The target is a DinB-like domain-containing protein from Nonlabens.

Target sequence: MIERLKNQLNEIESFIHKGDIHKEKISQKGTYWHIDHSLKVLEGIPEVLKNSNPQDYKPKFSFIKFMIMNTGYMPRGKGRAPKQVIPEGELSKKELLLKFEKVKTNIESLKTLEKDKTFKHPLFGWLNLNDTVKFMGIHTHHHIKIIRDILK

Starting minibinder sequence: SLEDAEEFIEIIEKFAEENFPDEDDPEFLEEFKENLIEAAEELDKYKDDPEINEMIKLIIEQAKEGGKKGIEILIELVVELAEENSDDDFEFF

Computed backbone of the complex, before any changes:
């Protein structure tokens, strides 16, 4: 689980070095937007998990959770992300590299968390630690695919 | 039915492999297949739920008619409906 996130972060680092590239046919956002959005999510979810109360974990069956978690497919170009993970203003290579290094270090903290730490996803409901890390991988992969398509 | 469940799981497995084309790690593929078997067993707990059974049949029908694209369209519609009925912002768009 965490090893996949590390590999994804290494690929994100390589994308940072290619500059902010835009291809409106693929996405209305440039590559730096997708990178920063991914890094904000990877930074934010571990903090929510660390501060979570396991007693709040009240999962319900969700067909959308089942499909996304077992296919790894997320739709493109729908809705808006929470304000906390929306990139703001112009993003520099230097700023993204600093955020990348912070996130890469902080991902290791997931190894020390209790298995019943929890994260409430707006579509999936309550996730335990393992499902949350799986979602982090699926979400990051979704944006990596968009970045790859922009850079083709 | 058991036949429908088996067909559904095969469709999900094939679709997932196409979404993870960069995953050459045999340990990842083995873990994924084990998790999918557990997911199928979890679905069996809901075999009497007509809403879940209808969705399974719909996925099978879309896979037969449109292949990968049919399944993508169905997931997109389900996500759109969930977004319309939610007060929370969504993070994967």
């Amino acid at each position: 689980m965490i090893e996949r996130l590390k590999n994804q972060l290494n690929e994100i680092e390589s994308f940072i070095h290619k500059g902010d590239i835009h291809k409106e046919k693929i996405s209305q956002k440039g590559t730096y937007w997708h990178i920063d959005h991914s890094l904000k999510v990877l930074e934010g979810i571990p903090e929510v998990l660390k501060n979570s109360n396991p007693q709040d974990y009240k999962p319900k069956f969700s067909f959308i959770k089942f499909m996304i978690m077992n296919t790894g497919y997320m739709p493109r170009g729908k809705g808006r992300a929470p304000k906390q993970v929306i990139p703001e203003g112009e993003l520099s290579k230097k700023e993204l590299l600093l955020k990348f290094e912070k996130v890469k270090t902080n991902i290791e903290s997931l190894k020390t968390l209790e298995k019943d730490k929890t994260f409430k996803h707006p579509l999936f409901g309550w996730l335990n630690l393992n499902d949350t890390v799986k979602f982090m991988g699926i979400h990051t992969h979704h944006h990596i695919k968009i970045i790859r398509d922009i850079l083709k | 039915s058991l036949e429908d469940a088996e067909e559904f799981i095969e469709i999900i497995e094939k679709f997932a492999e196409e979404n993870f084309p960069d995953e050459d790690d045999p340990e990842f593929l083995e873990e994924f297949k084990e998790n999918l078997i557990e997911a199928a067993e979890e679905l069996d707990k809901y075999k009497d739920d007509p809403e879940i059974n209808e969705m399974i049949k719909l996925i099978i029908e879309q896979a037969k008619e449109g292949g990968k694209k049919g399944i993508e369209i169905l997931i997109e519609l389900v996500v759109e409906l969930a977004e319309e009925n939610s007060d929370d912002d969504f993070e994967f768009f």

Every structure and binding outcome described here is a computational prediction, not a measurement.

## Step 1: position 39

The binder receives serine in place of Ala39, a second-helix residue resting against target Phe66. Once serine is introduced, the design becomes a tighter binder in the prediction. Ser39 keeps that contact and hydrogen-bonds to target Asn70, so the added hydroxyl probably helps by supplying a polar partner with little extra bulk. This design becomes the reference, the baseline for comparison and further mutation.

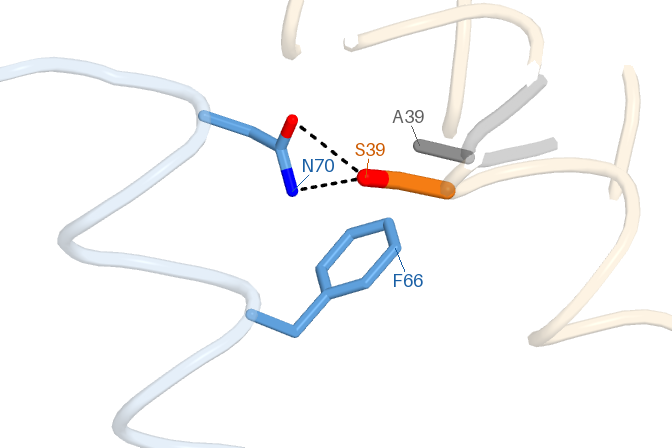
Serine in place of Ala39 near target Phe66 and Asn70, with the old side chain gray, the new one orange and target residues blue. In every panel, a dashed line is a polar contact in that particular model; the discussion ignores those that don't recur across predictions.

## Step 2: positions 36, 59 and 92

Isoleucine replaces Leu36, which touches target Asn70; valine replaces Ile59, which meets target Phe63 and Met67; and tyrosine replaces Phe92, a tail residue against target His121. Predicted affinity after these mutations stands above that of the reference. Ile36 and Val59 keep the same partners, while Tyr92 lies against target Pro82, Phe119 and Pro122. Broader ring packing may help, but no mutation can be credited separately. All three are carried forward.

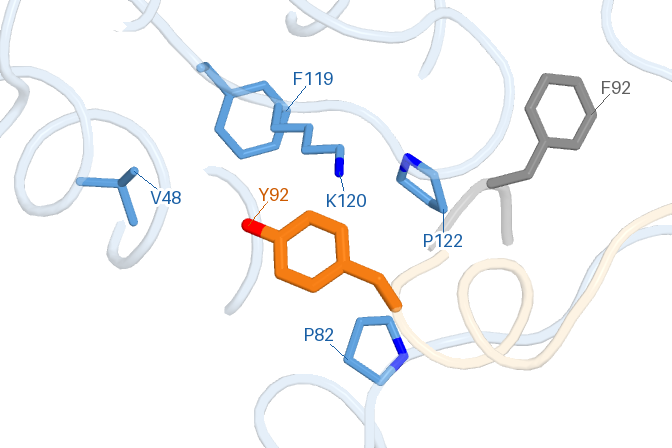
Tyrosine in place of Phe92 near target Pro82, Phe119 and Pro122, with the old binder laid onto the new pose.

## Step 3: position 32

Tyrosine is put in place of Phe32, which contacts target Asn70, Thr71 and Lys134 from the second helix. Carrying it, the binder is probably about as strong as the reference. Tyr32 exchanges target Thr71 for Met1 and hydrogen-bonds to the backbone at Met69 and Gly72. These bonds may only repay the cost of taking the hydroxyl out of water. Phe32 stays.

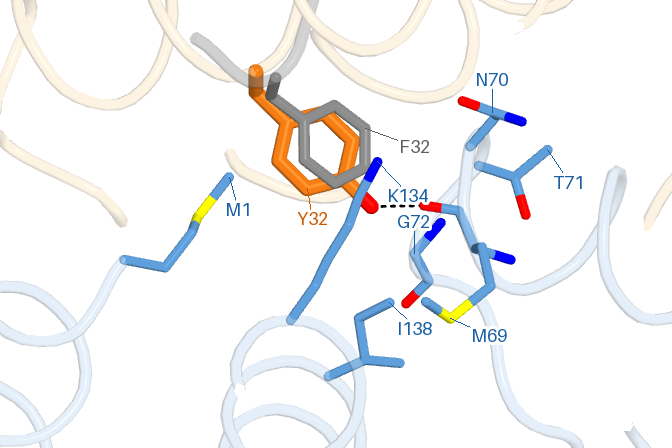
Tyrosine in place of Phe32 among target Met1, Met69, Asn70, Gly72 and Lys134.

## Step 4: positions 72 and 90

Tyrosines replace both Glu72, which lies against target Tyr73, and the tail residue Phe90, which touches target Leu123. Modelling the pair suggests much poorer binding. The variant cannot be placed reliably on the target, so contacts offer no explanation. Both mutations are dropped.

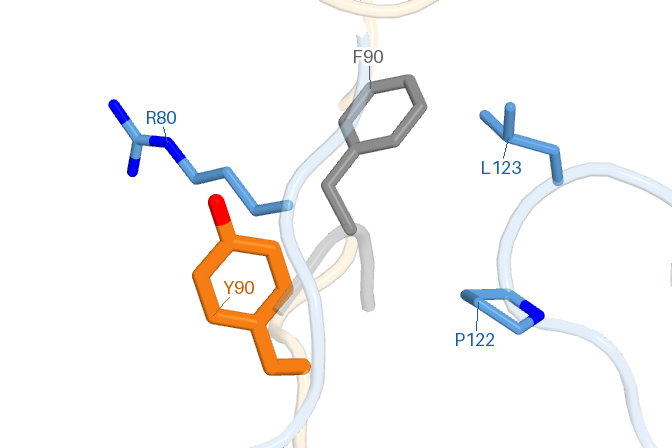
Tyrosine in place of Phe90 near target Arg80, Pro122 and Leu123, with the variant laid onto the earlier pose.

## Step 5: position 36

This step puts alanine in place of Ile36, whose partner is target Asn70. The mutation leaves the binder's predicted hold far looser. Ala36 hardly reaches Asn70, and binder Phe28 and Glu31 lose target Met1. A methyl group is probably too small to fill the space and steady the second helix. Ile36 is retained.

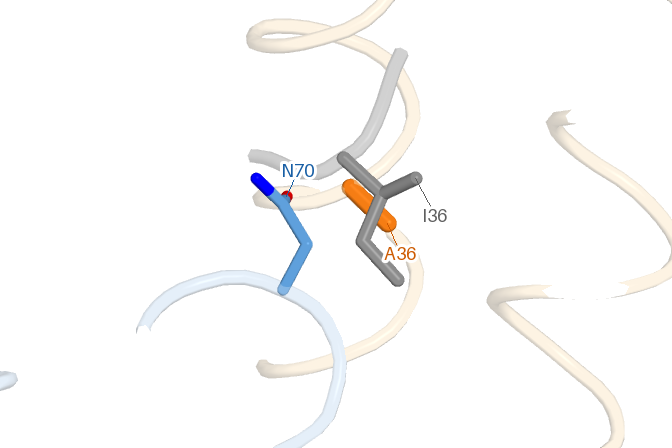
Alanine in place of Ile36 beside target Asn70.

## Step 6: positions 46 and 80

Leucine replaces Tyr46, which rests on target Phe61, and tryptophan replaces Glu80, which forms a salt bridge with target Lys78. Once these are introduced, the design is expected to become a much weaker binder. Its placement is uncertain. Losing either the ring contact or the charge pair could be responsible, and neither mutation is kept.

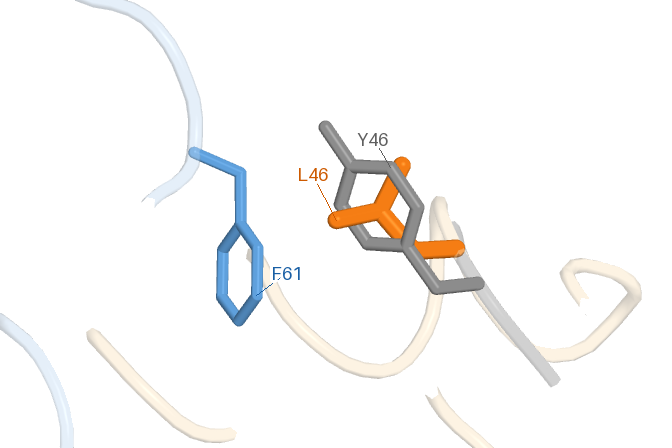
Leucine in place of Tyr46 beside target Phe61.

## Step 7: positions 15, 72 and 76

The binder takes tyrosine in place of Phe15, arginine in place of Glu72 and leucine in place of Glu76. All three original residues contact target Tyr73, Glu76 through a hydrogen bond; Phe15 also meets target Thr71, and Glu76 target Pro75. Computed affinity falls far below that of the reference. No dependable arrangement emerges. Leucine cannot make the side-chain hydrogen bond, but the cause is not isolated. The set is discarded.

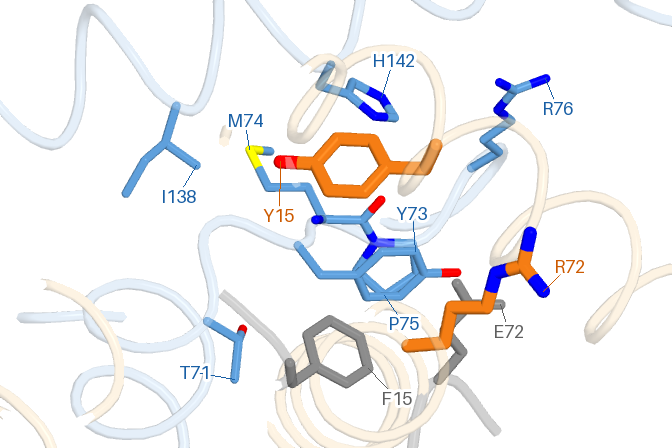
Tyrosine in place of Phe15 and arginine in place of Glu72 near target Thr71, Tyr73 and Pro75, with the variant laid onto the earlier pose.

## Step 8: position 8

Tyrosine is tried in place of Phe8, a first-helix residue set against target Phe63, Phe66 and Met67. Carrying it, the binder is probably much weaker than the reference. The model finds no convincing binding position. A plausible reason is that this nonpolar patch offers a hydroxyl neither room nor a partner. Phe8 remains.

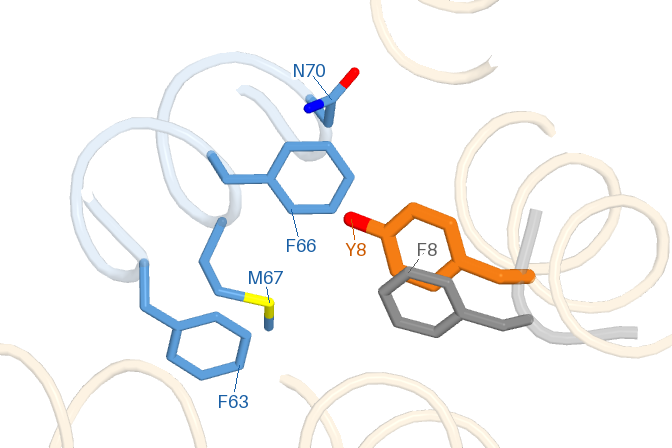
Tyrosine in place of Phe8 near target Phe63, Phe66 and Met67.

## Step 9: positions 36 and 43

Histidine replaces Ile36, next to target Asn70, and tyrosine replaces Leu43, which lies against target Phe61 and Phe66. The calculation suggests far poorer binding. Neither new residue keeps a consistent contact, and binder Phe8 loses target Phe63. One or both rings may fit badly where aliphatic side chains sat. The reference is unchanged.

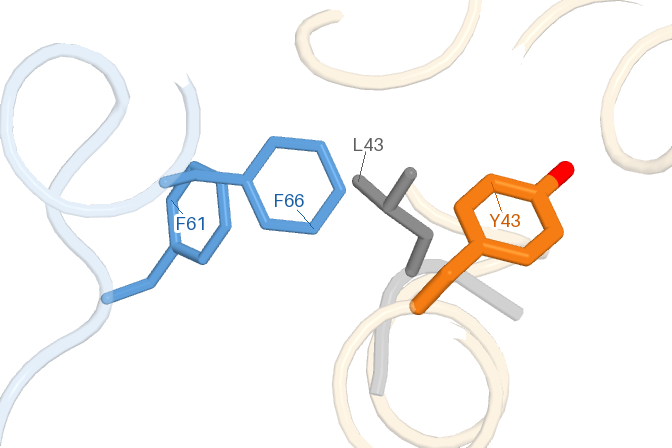
Tyrosine in place of Leu43 near target Phe61 and Phe66.

## Step 10: position 23

The mutation is tryptophan in place of Glu23, a loop residue salt-bridged to target Arg4. It leaves the predicted hold on the target about as it was. Trp23 finds no lasting partner, while binder Asn19 and Phe20 rearrange their contacts. The salt bridge therefore appears dispensable, perhaps because water competes for its charges. The mutation is not adopted.

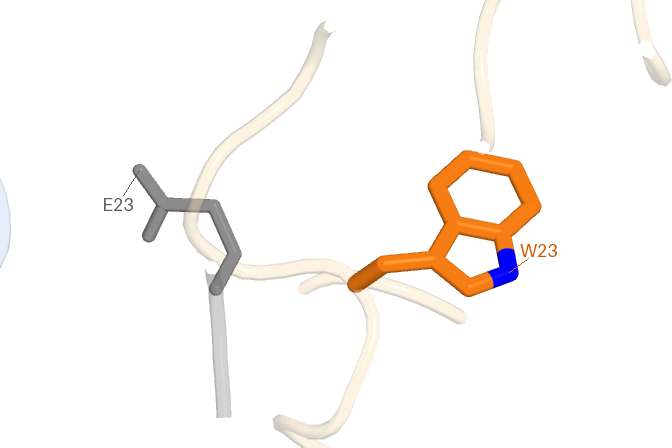
Tryptophan in place of Glu23, with the old binder laid onto the new pose and no target residue near enough to draw.

## Step 11: position 28

Arginine is put in place of Phe28, a second-helix residue touching target Met1 and Arg4. Once it is introduced, the modelled binder becomes far weaker. Arg28 sits close to the likewise positive Arg4, and contact with Met1 is lost. Repulsion and reduced nonpolar packing probably both contribute. Phe28 is kept.

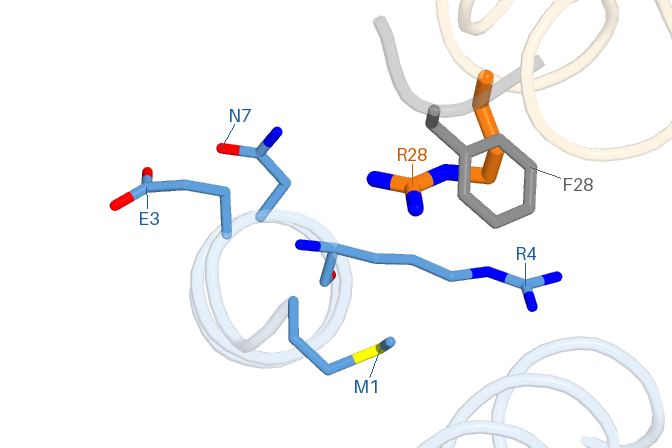
Arginine in place of Phe28 near target Met1 and Arg4.

## Step 12: position 43

This step puts valine in place of Leu43, which contacts target Phe61 and Phe66. Expected affinity afterwards stands far below that of the reference. The complex is not modelled with confidence. Valine is shorter and less suited to a helix, so it may fail to reproduce leucine's fit against the rings. Leu43 stays.

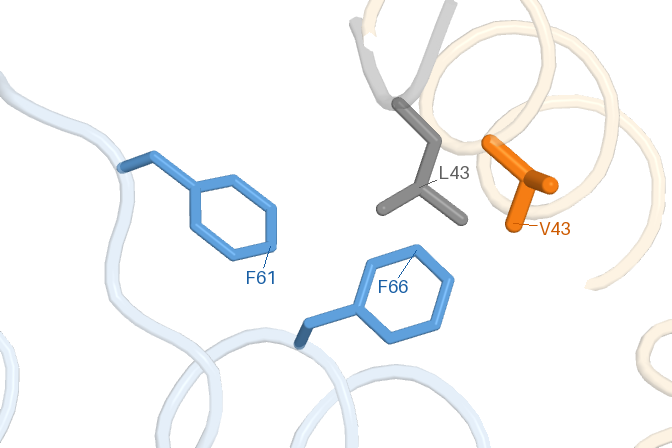
Valine in place of Leu43 near target Phe61 and Phe66.

## Step 13: positions 12, 36 and 75

Tyrosine replaces Ile12, which meets target Met67, Asn70 and Thr71; threonine replaces Ile36, beside target Asn70; and phenylalanine replaces Ile75, which touches target Met67, Tyr73 and Pro75. With these mutations, the binder is probably much weaker than the reference. No trustworthy pose results. Crowding by the rings or reduced bulk at position 36 could be responsible. None is carried forward.

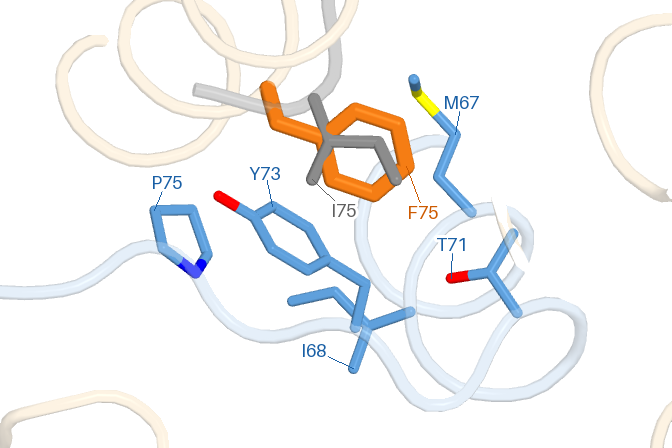
Phenylalanine in place of Ile75 near target Met67, Tyr73 and Pro75.

## Step 14: positions 59 and 79

Methionine replaces Val59, which contacts target Phe63 and Met67, and isoleucine replaces Val79, which contacts target Ile64 and Pro75. Modelling suggests much poorer binding. Both positions keep their partners and Ile79 adds target Ile68, but binder Phe8, Ile12 and Ile36 lose target Phe63, Met67 and Asn70, respectively. The added bulk may displace neighbouring packing. Both valines are retained.

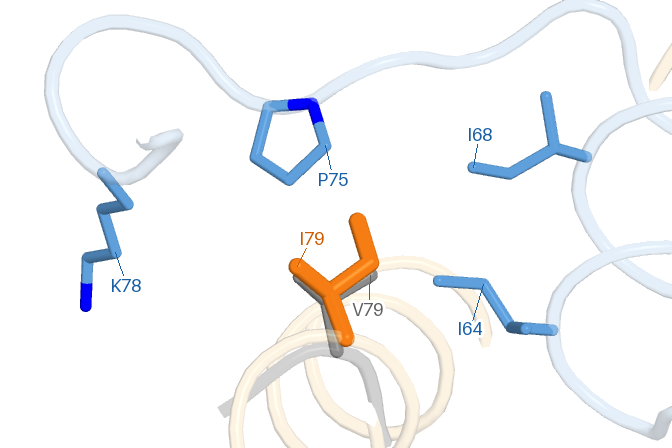
Isoleucine in place of Val79 near target Ile64, Ile68 and Pro75.

## Step 15: positions 46 and 78

The binder receives histidine in place of Tyr46, against target Phe61, and leucine in place of Val78, a fourth-helix residue against target Ile64. The pair leaves its predicted hold tighter. His46 preserves the ring contact, while Leu78 reaches target Phe63 as well as Ile64. Fuller coverage of the nonpolar patch is a plausible reason, although the mutations are not separated. This design becomes the reference.

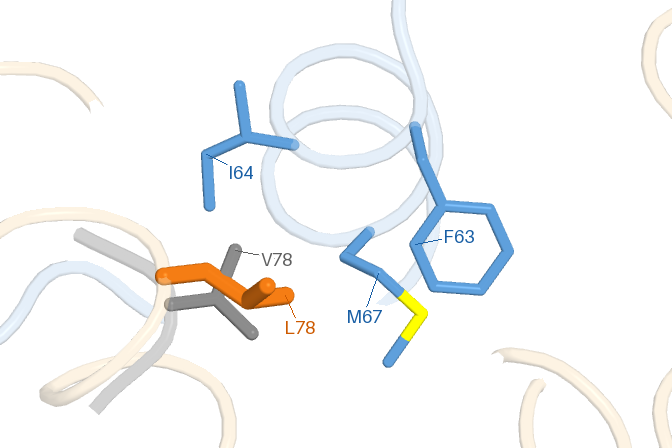
Leucine in place of Val78 near target Phe63, Ile64 and Met67.

## Step 16: position 75

Methionine is tried in place of Ile75, which now touches target Met67, Thr71, Tyr73 and Pro75. Once it is introduced, the binder is predicted to be neither appreciably tighter nor weaker. Met75 keeps target Met67 and Tyr73 but trades Thr71 and Pro75 for Ile68. The flexible side chain seems to find equivalent packing. Ile75 remains.

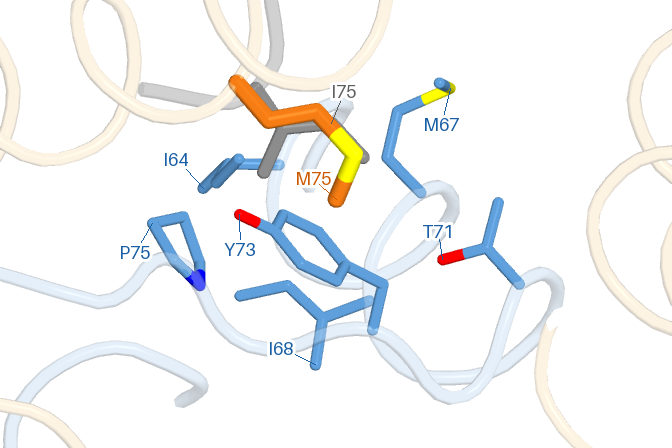
Methionine in place of Ile75 near target Met67, Ile68, Tyr73 and Pro75.

## Step 17: position 43

Tyrosine is put in place of Leu43, the partner of target Phe61 and Phe66, with no accompanying mutation. Computed affinity stands far below that of the reference. Tyr43 loses Phe61 and only grazes Phe66, and binder Phe28 and Glu31 lose target Met1. Together with the valine result, this suggests that the site needs leucine's particular size and shape. The mutation is dropped.

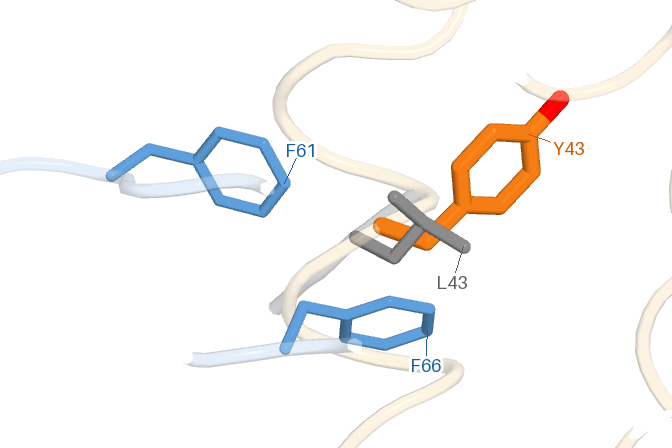
Tyrosine in place of Leu43 beside target Phe61 and Phe66.

## The resulting design

The best design overall comes from step 15 and carries Ile36, Ser39, His46, Val59, Leu78 and Tyr92. It is predicted to bind far better than the starting design, with a confidently modelled interface.

Final sequence: SLEDAEEFIEIIEKFAEENFPDEDDPEFLEEFKENIIESAEELDKHKDDPEINEMIKLVIEQAKEGGKKGIEILIELLVELAEENSDDDFEYF

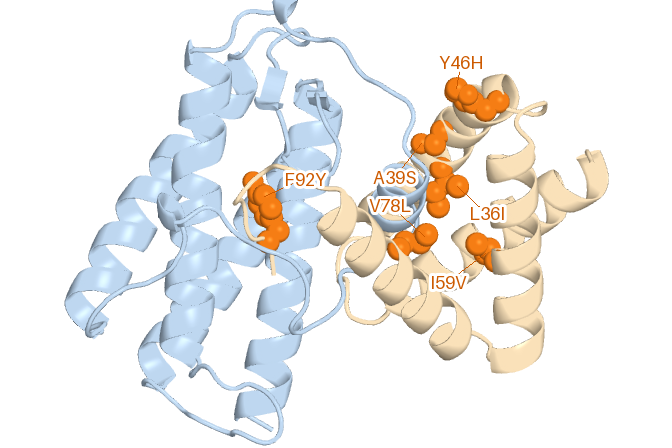
The final complex, with the target pale blue, the binder pale orange and side chains that differ from the start shown as orange spheres.

## What the predictions favor

The predictions favor closely fitted nonpolar side chains over target Phe61, Phe63, Ile64, Phe66 and Met67. Binder Phe8 and Leu43 are particularly sensitive, with Ile12, Val59, Leu78 and Val79 completing the cover and a ring at position 46 facing Phe61. Binder position 75 accepts isoleucine or methionine.

Beside target Asn70, the models favor a small hydrogen-bonding residue at binder position 39 and a substantial aliphatic one at 36. Phenylalanine suits position 28, against target Met1 and Arg4, and either phenylalanine or tyrosine serves at 32. The best design also retains Glu76 bonded to target Tyr73, Glu80 paired with target Lys78, and an aromatic tail near target Pro82, though these are never tested individually.

The changes to avoid are tyrosine at binder position 8, valine or tyrosine at 43, alanine at 36, a positive charge at 28, and enlarging 59 and 79 together. Additional hydrogen bonds or bulk do not by themselves improve predicted binding, and appear most useful when the surrounding packing is preserved.